# Refining a minibinder against calpastatin

The binder covers a largely helical surface of calpastatin from Diaporthales, where tryptophan, leucine and isoleucine side chains lie among acidic residues.

Target sequence: MQYPAARRSTRMPIPPRIGPDMDLERFVRIQDQPVQRETEYERAIREIRGGRILNQWLWYIFPRVFGLGRHPNSRLYGIKSVEEARAYLAHPVLGPRLRDAIEAVLESRERDIDRLFGGKSDANKFKSSMTLFAWVSLGSEDDFLIGVIEELWDGSLDEKTLRILEDLEDRRRDAEGGAAE

Starting 72-residue minibinder: MTAREEHERRVRIVKIKLEIFDLFGFMTPEQEEDSARLIRFLKANPQAKPNRGFQLFAEGLPIEEVFRRLLQ

Predicted complex (target, then binder):
Amino acid sequence: MQYPAARRSTRMPIPPRIGPDMDLERFVRIQDQPVQRETEYERAIREIRGGRILNQWLWYIFPRVFGLGRHPNSRLYGIKSVEEARAYLAHPVLGPRLRDAIEAVLESRERDIDRLFGGKSDANKFKSSMTLFAWVSLGSEDDFLIGVIEELWDGSLDEKTLRILEDLEDRRRDAEGGAAE
Amino acid sequence: MTAREEHERRVRIVKIKLEIFDLFGFMTPEQEEDSARLIRFLKANPQAKPNRGFQLFAEGLPIEEVFRRLLQ
């Protein structure tokens, strides 16, 4: 007996993880992983400030919303909900690290973000990450992330990220309305 | 950066915040019209605090009340 392929064709969201801290610790672990005389995080900051990104750490230094890429790391380090993104920003290690990494981009020896990231494709991944976190920071008194969008892209947001966030918000509202039954 | 340039940047930031606010369907049809009025007011009134203008607007205050509070 063979399972029909059609039962696997639905594109359902990944089930929510238990506890936001357990999901977020995957970022701390990979960022703390030793690489020669530094951590993955320290290597990323050094490459950004030096003006040339040489290694593939974007997935876990500048996380994006889940569903933008098909690489295993895009799935593993994709942010699955608005609540996870807010918890990332509020995290006592990850929040300050994200801010410091963004500041390193703004202060980099390479002033052209396309050249810094080695092309438009990877620079767009950074824009996707900034769109996610600027979006979830809307109610905050701190406009740092929205200010990054203004400074680097003249207010332009990543449309693919916005569509995913709108879909997530629509599904949340529909589920809450149905649960009221 | 001059005070004028800083004000203009803060107004641009409010414009981005309004775009996000609209995308999530938080705006009534009246607020959609009034968001452009808010931006014009902030550009014309450098003494008005743009972030306060956004907060009052997002709370749902009528636009004339937002203007009144921004002028104190």

All structures and outcomes here are computed, and none has been checked by experiment. Each design adds substitutions to the baseline, the best sequence so far, and is compared with it. Only substitutions that improve on the baseline are carried forward.

## Design 1: F24R

Binder F24, in helix 1, rests against target W135 and E169 and makes a backbone hydrogen bond to R173. In the prediction, F24R seems to hurt binding.

The binder sits differently, with R24 paired with target E159 but close to positively charged R163. In this sequence context, the ring probably helps hold the original placement.

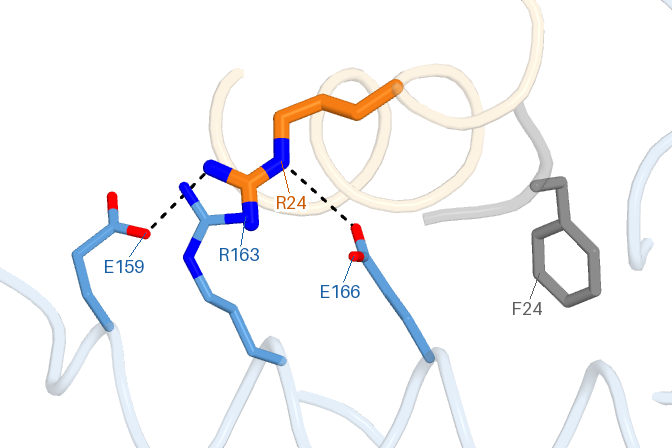
F24R with target E159, R163 and E166 in blue, the old side chain in gray and the new in orange, and the old binder laid onto the new pose. Only one of the repeated predictions is pictured each time, with dashes for its possible hydrogen bonds; the text goes by what most predictions agree on, which may be fewer bonds.

## Design 2: R12E

Binder R12, in helix 1, forms a salt bridge with target E150. The R12E variant is predicted to engage the target less strongly than the baseline does.

The glutamate only grazes E150, the binder shifts, and its F54 leaves target L138. Replacing an attraction with two negative charges is the likely cost.

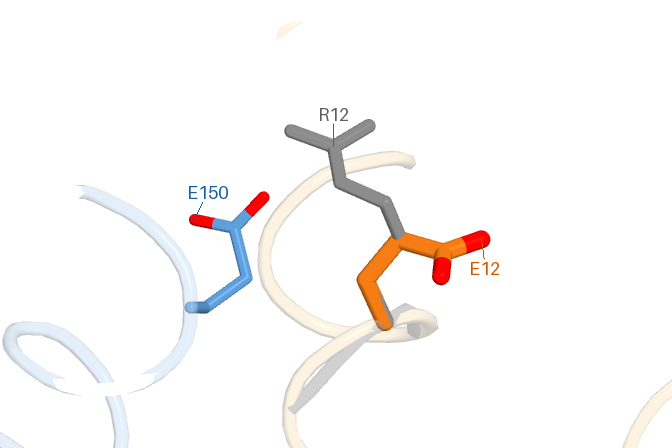
R12E beside target E150, with the old binder overlaid.

## Design 3: R12E and I20G

R12E again replaces a partner of target E150, while I20G removes a helix 1 side chain touching target W135, L138 and L157. This sequence is modelled as binding far more loosely.

No reliable bound arrangement emerges. Since R12E alone costs less, glycine appears to add damage, plausibly by uncovering the hydrophobic patch and loosening the helix.

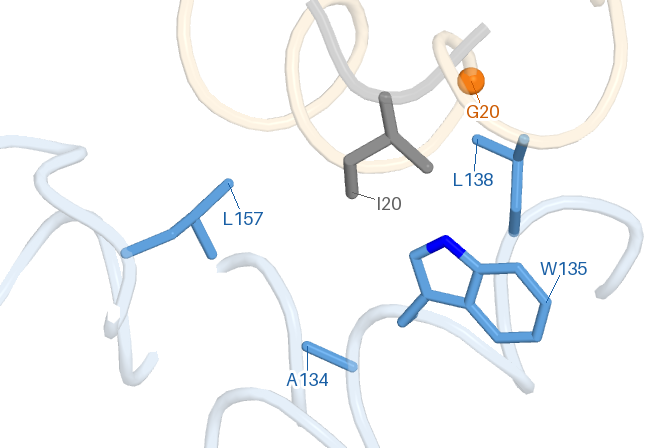
I20G laid onto the baseline pose, with target A134, W135, L138 and L157.

## Design 4: K43E

Binder K43, in helix 2, has no consistent contact with the target. Swap in K43E and the predicted binding ends up weaker.

The glutamate finds no lasting partner either, yet the binder docks differently. The contacts do not explain this result.

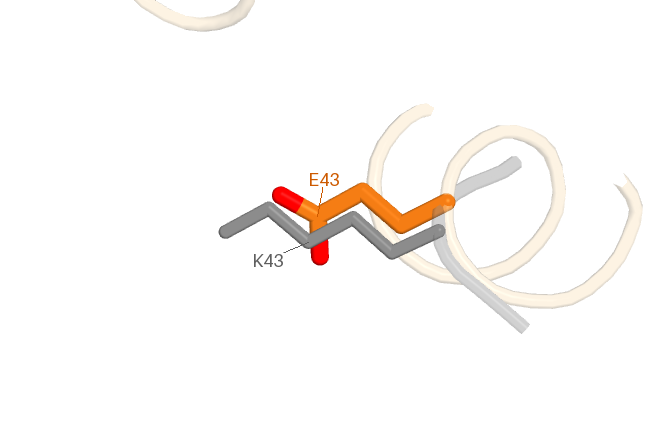
K43E with the old binder overlaid and no target residue near enough to draw.

## Design 5: I13V and N51F

Binder I13, in helix 1, lies against target D143, I146 and G147, while binder N51, in helix 3, just brushes D143. With I13V and N51F, computed binding gets much worse.

The binder cannot be placed with confidence. Valine may underfill its site, or phenylalanine may crowd the interface, but their effects cannot be separated.

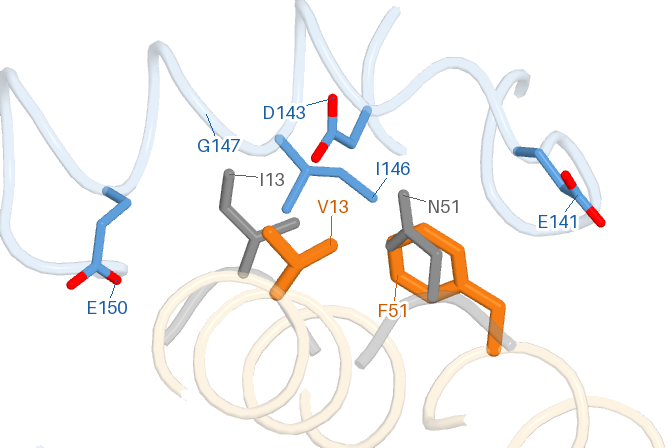
I13V and N51F with target E141, D143, I146, G147 and E150.

## Design 6: K17R and F54M

Binder K17, in helix 1, touches target L138 and I146 and forms a salt bridge with D143. Binder F54, in helix 3, also touches L138. As a result of K17R and F54M, predicted affinity is lost.

In a shifted pose, R17 keeps the hydrophobic contacts but trades the salt bridge for hydrogen bonds to the backbone of target L138 and S140. M54 loses steady contact. Either loss could be responsible, despite extra packing by binder F21 and F24.

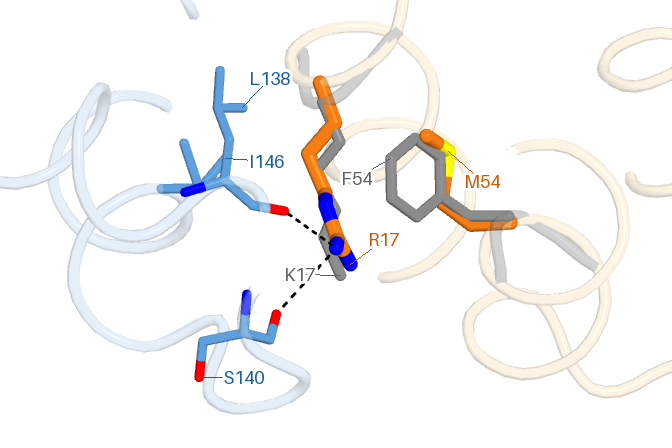
K17R and F54M with target L138, S140 and I146, and the old binder overlaid.

## Design 7: I20W

Binder I20 sits among target W135, L138 and L157. The model suggests that I20W hurts binding.

The binder adopts another pose, in which the tryptophan has no stable target contact. Taken with the glycine result, this suggests a site suited to a medium-sized hydrophobic side chain.

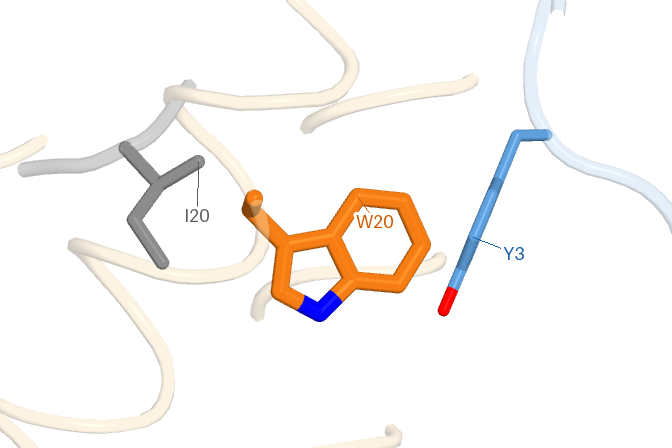
I20W with target Y3 and the old binder overlaid.

## Design 8: R9S

Binder R9, in helix 1, shares target E150 with R12 as a salt-bridge partner. The R9S variant is expected to engage the target far less strongly than the baseline.

No dependable complex is predicted. Serine is short and uncharged, so it probably cannot replace the bridge.

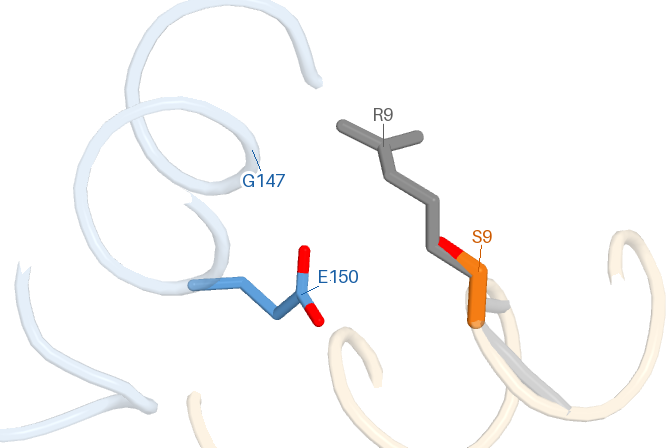
R9S laid onto the baseline pose, with target G147 and E150.

## Design 9: I13Q

Binder I13 covers target D143, I146 and G147. The sequence containing I13Q is predicted to bind much more loosely.

Its placement becomes uncertain. Glutamine is polar and differently shaped, so a plausible reading is that this site needs isoleucine's close nonpolar fit.

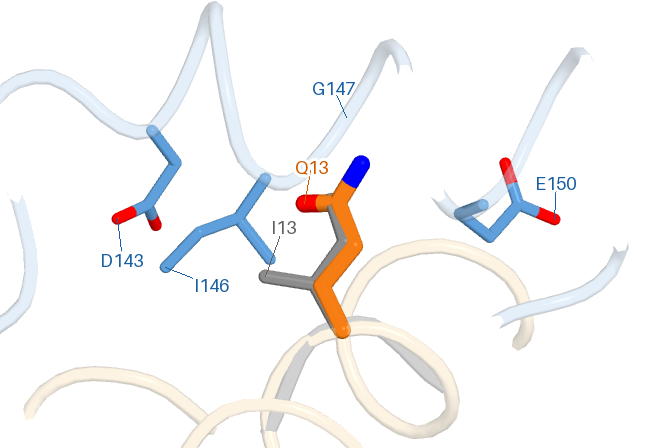
I13Q laid onto the baseline pose, with target D143, I146, G147 and E150.

## Design 10: K17M

Binder K17 offers a hydrocarbon stem to target L138 and I146 and a charged tip to D143. Swap in K17M and the modelled binding ends up weaker.

Methionine touches all three in a shifted pose but cannot form the salt bridge. Packing alone is apparently not enough.

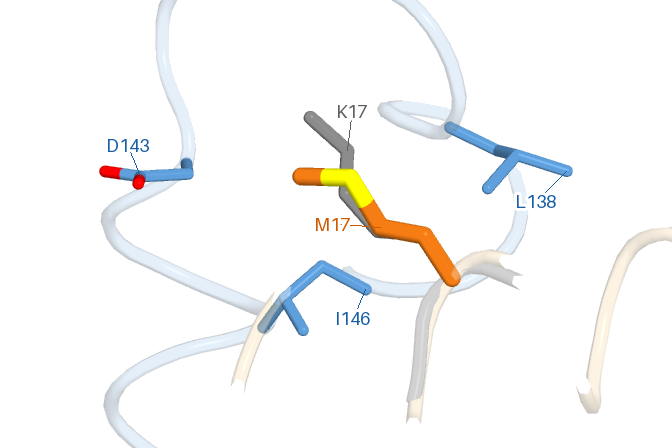
K17M with target L138, D143 and I146, and the old binder overlaid.

## Design 11: K17E

This substitution reverses the charge that binder K17 presents to target D143. With K17E, predicted binding gets worse.

The binder settles differently, with E17 against target L157. Repulsion from D143 may contribute, though the common thread for arginine, methionine and glutamate is the missing salt bridge.

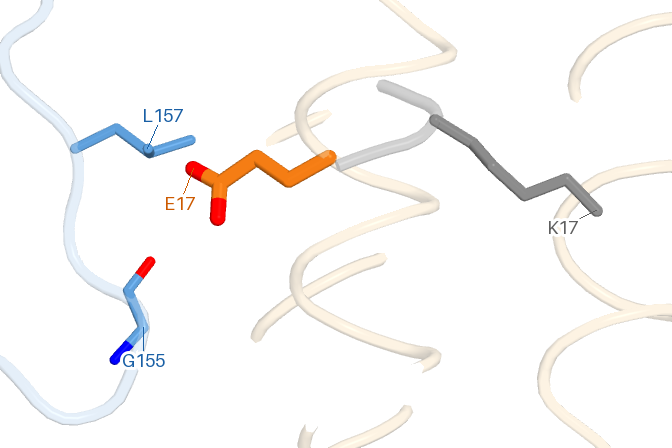
K17E with target G155 and L157, and the old binder overlaid.

## Design 12: I16T

Binder I16, in helix 1, contacts target I146, E150 and G155. As a result of I16T, computed affinity falls.

Threonine retains only I146. Binder R9 and K17 lose their salt bridges, and F24 exchanges target E169 for L162 and E166. The larger, nonpolar isoleucine probably seats the helix so that neighboring charges can pair.

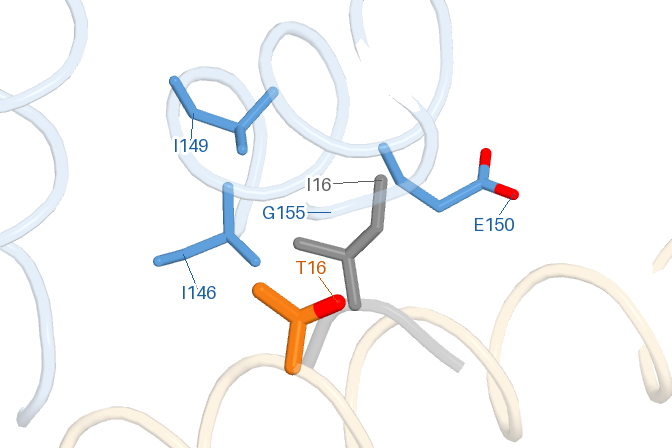
I16T with target I146, I149, E150 and G155.

## Design 13: F21Y

Binder F21, in helix 1, makes only glancing contact with target L138. In the prediction, F21Y seems to help binding, and this design becomes the baseline.

Tyrosine settles against L138 as the binder shifts. Binder F26 gains target W135, and F24 trades E169 for L162 and E166, while binder I20 and L23 release W135 and L162, respectively. The benefit may come from this repacking, since no hydrogen bond to the target is evident for the added hydroxyl.

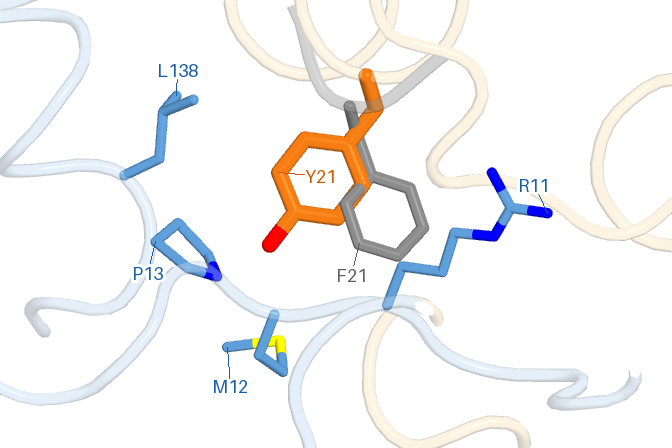
F21Y with target R11, M12, P13 and L138, and the old binder overlaid.

## Design 14: R9E and E59R

In the baseline carrying Y21, binder R9 pairs with target E150 and hydrogen-bonds to the backbone of G147. Binder E59, in helix 3, has no regular target partner. The variant with R9E and E59R is predicted to engage the target far less strongly.

No trustworthy pose results. Putting an acid beside E150 is the likelier cause, although neither substitution is tested alone.

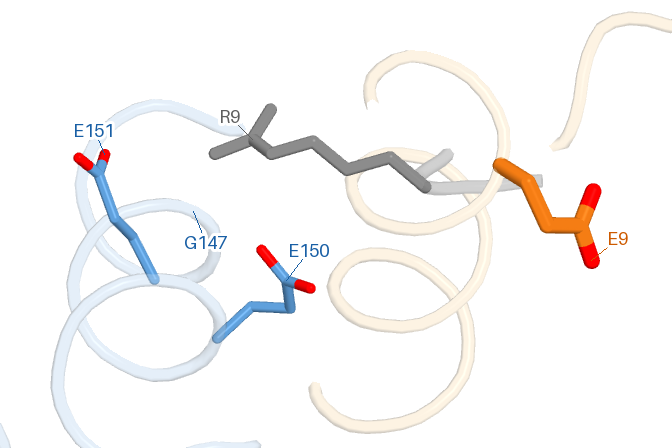
R9E laid onto the baseline pose, with target G147, E150 and E151.

## Design 15: R9A

Here alanine replaces binder R9, the partner of target E150 and G147. The sequence containing R9A is modelled as binding much more loosely.

Again the binder's position is unresolved. Alanine suits helices and adds no repulsion, so together with R9S this points to the loss of arginine's own interactions.

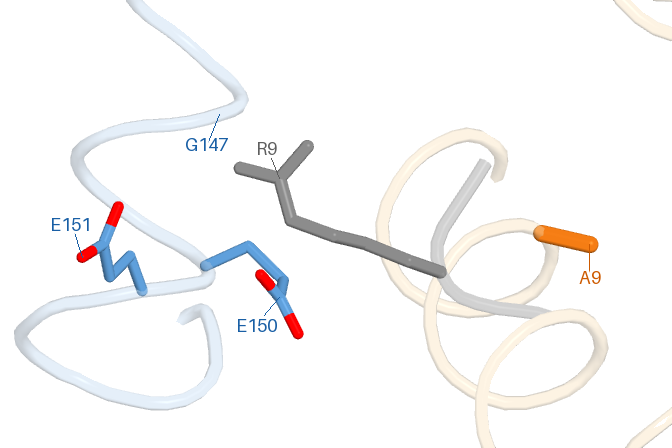
R9A laid onto the baseline pose, with target G147, E150 and E151.

## Design 16: F24R and N45H

Binder F24 now touches target W135, L162, L165 and E166, with a backbone hydrogen bond to R173. Binder N45, in a loop, has no persistent target contact. Swap in F24R and N45H and the predicted binding ends up stronger, so both are kept.

In a shifted pose, R24 retains the W135 and R173 contacts, hydrogen-bonds to the W135 backbone and forms a salt bridge with target E169, despite the nearby positive charge of target R86. Binder I16, I20 and K17 gain packing against target I149, A134 and D143, respectively, while some other contacts lapse.

Arginine's new bonds plausibly help, but F24R alone was unfavorable in the starting sequence. The difference could lie with Y21, H45 or both.

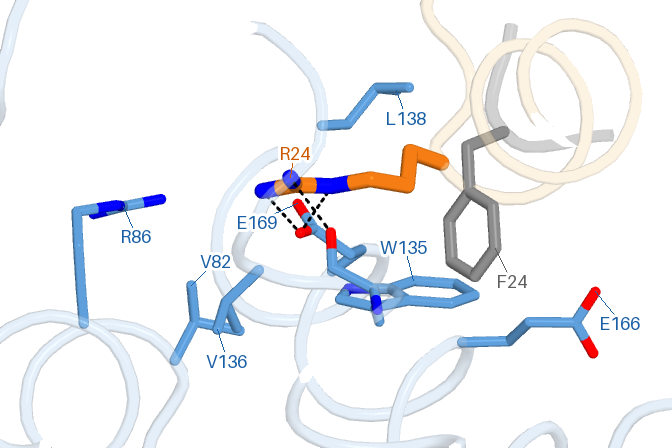
F24R with target V82, R86, W135, V136, L138, E166 and E169.

## The final design: F21Y, F24R and N45H

Design 16 is the best overall, with a confidently modelled interface and far better predicted binding than the start.

Final sequence: MTAREEHERRVRIVKIKLEIYDLRGFMTPEQEEDSARLIRFLKAHPQAKPNRGFQLFAEGLPIEEVFRRLLQ

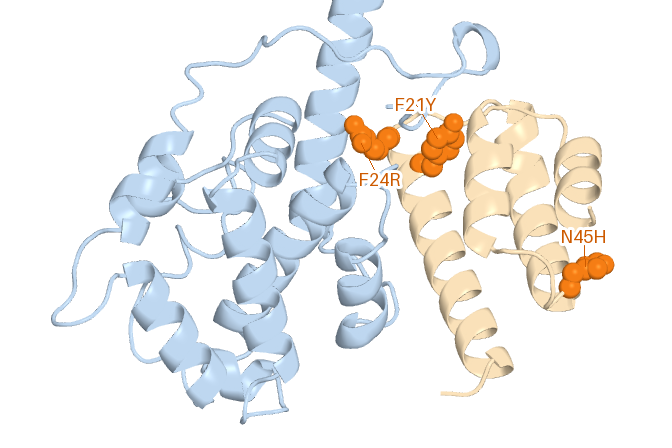
The final complex, with the target pale blue, the binder pale orange and the side chains changed by F21Y, F24R and N45H as orange spheres.

## What this target wants from a binder

The predictions favor a helix with a hydrophobic face flanked by positive charges. Binder R9 and R12 pair with target E150, with R9 especially sensitive to replacement. Lysine suits position 17, where it combines packing with a salt bridge to target D143. Isoleucines at binder positions 13, 16 and 20 cover the surface around target I146, L138 and W135.

Further along, the models favor tyrosine at 21, against target P4 and L138. Arginine at 24, reaching target W135 and E169, is favored only alongside Y21 and H45 among the sequences tried. Binder L23, F26 and F54 add packing, though their individual contributions are untested.

The predictions argue against removing or reversing the charges facing target E150 and D143, placing polar residues at binder positions 13 or 16, or using glycine or tryptophan at 20. K43E is also disfavored, so a position without steady contacts should not be assumed free to change.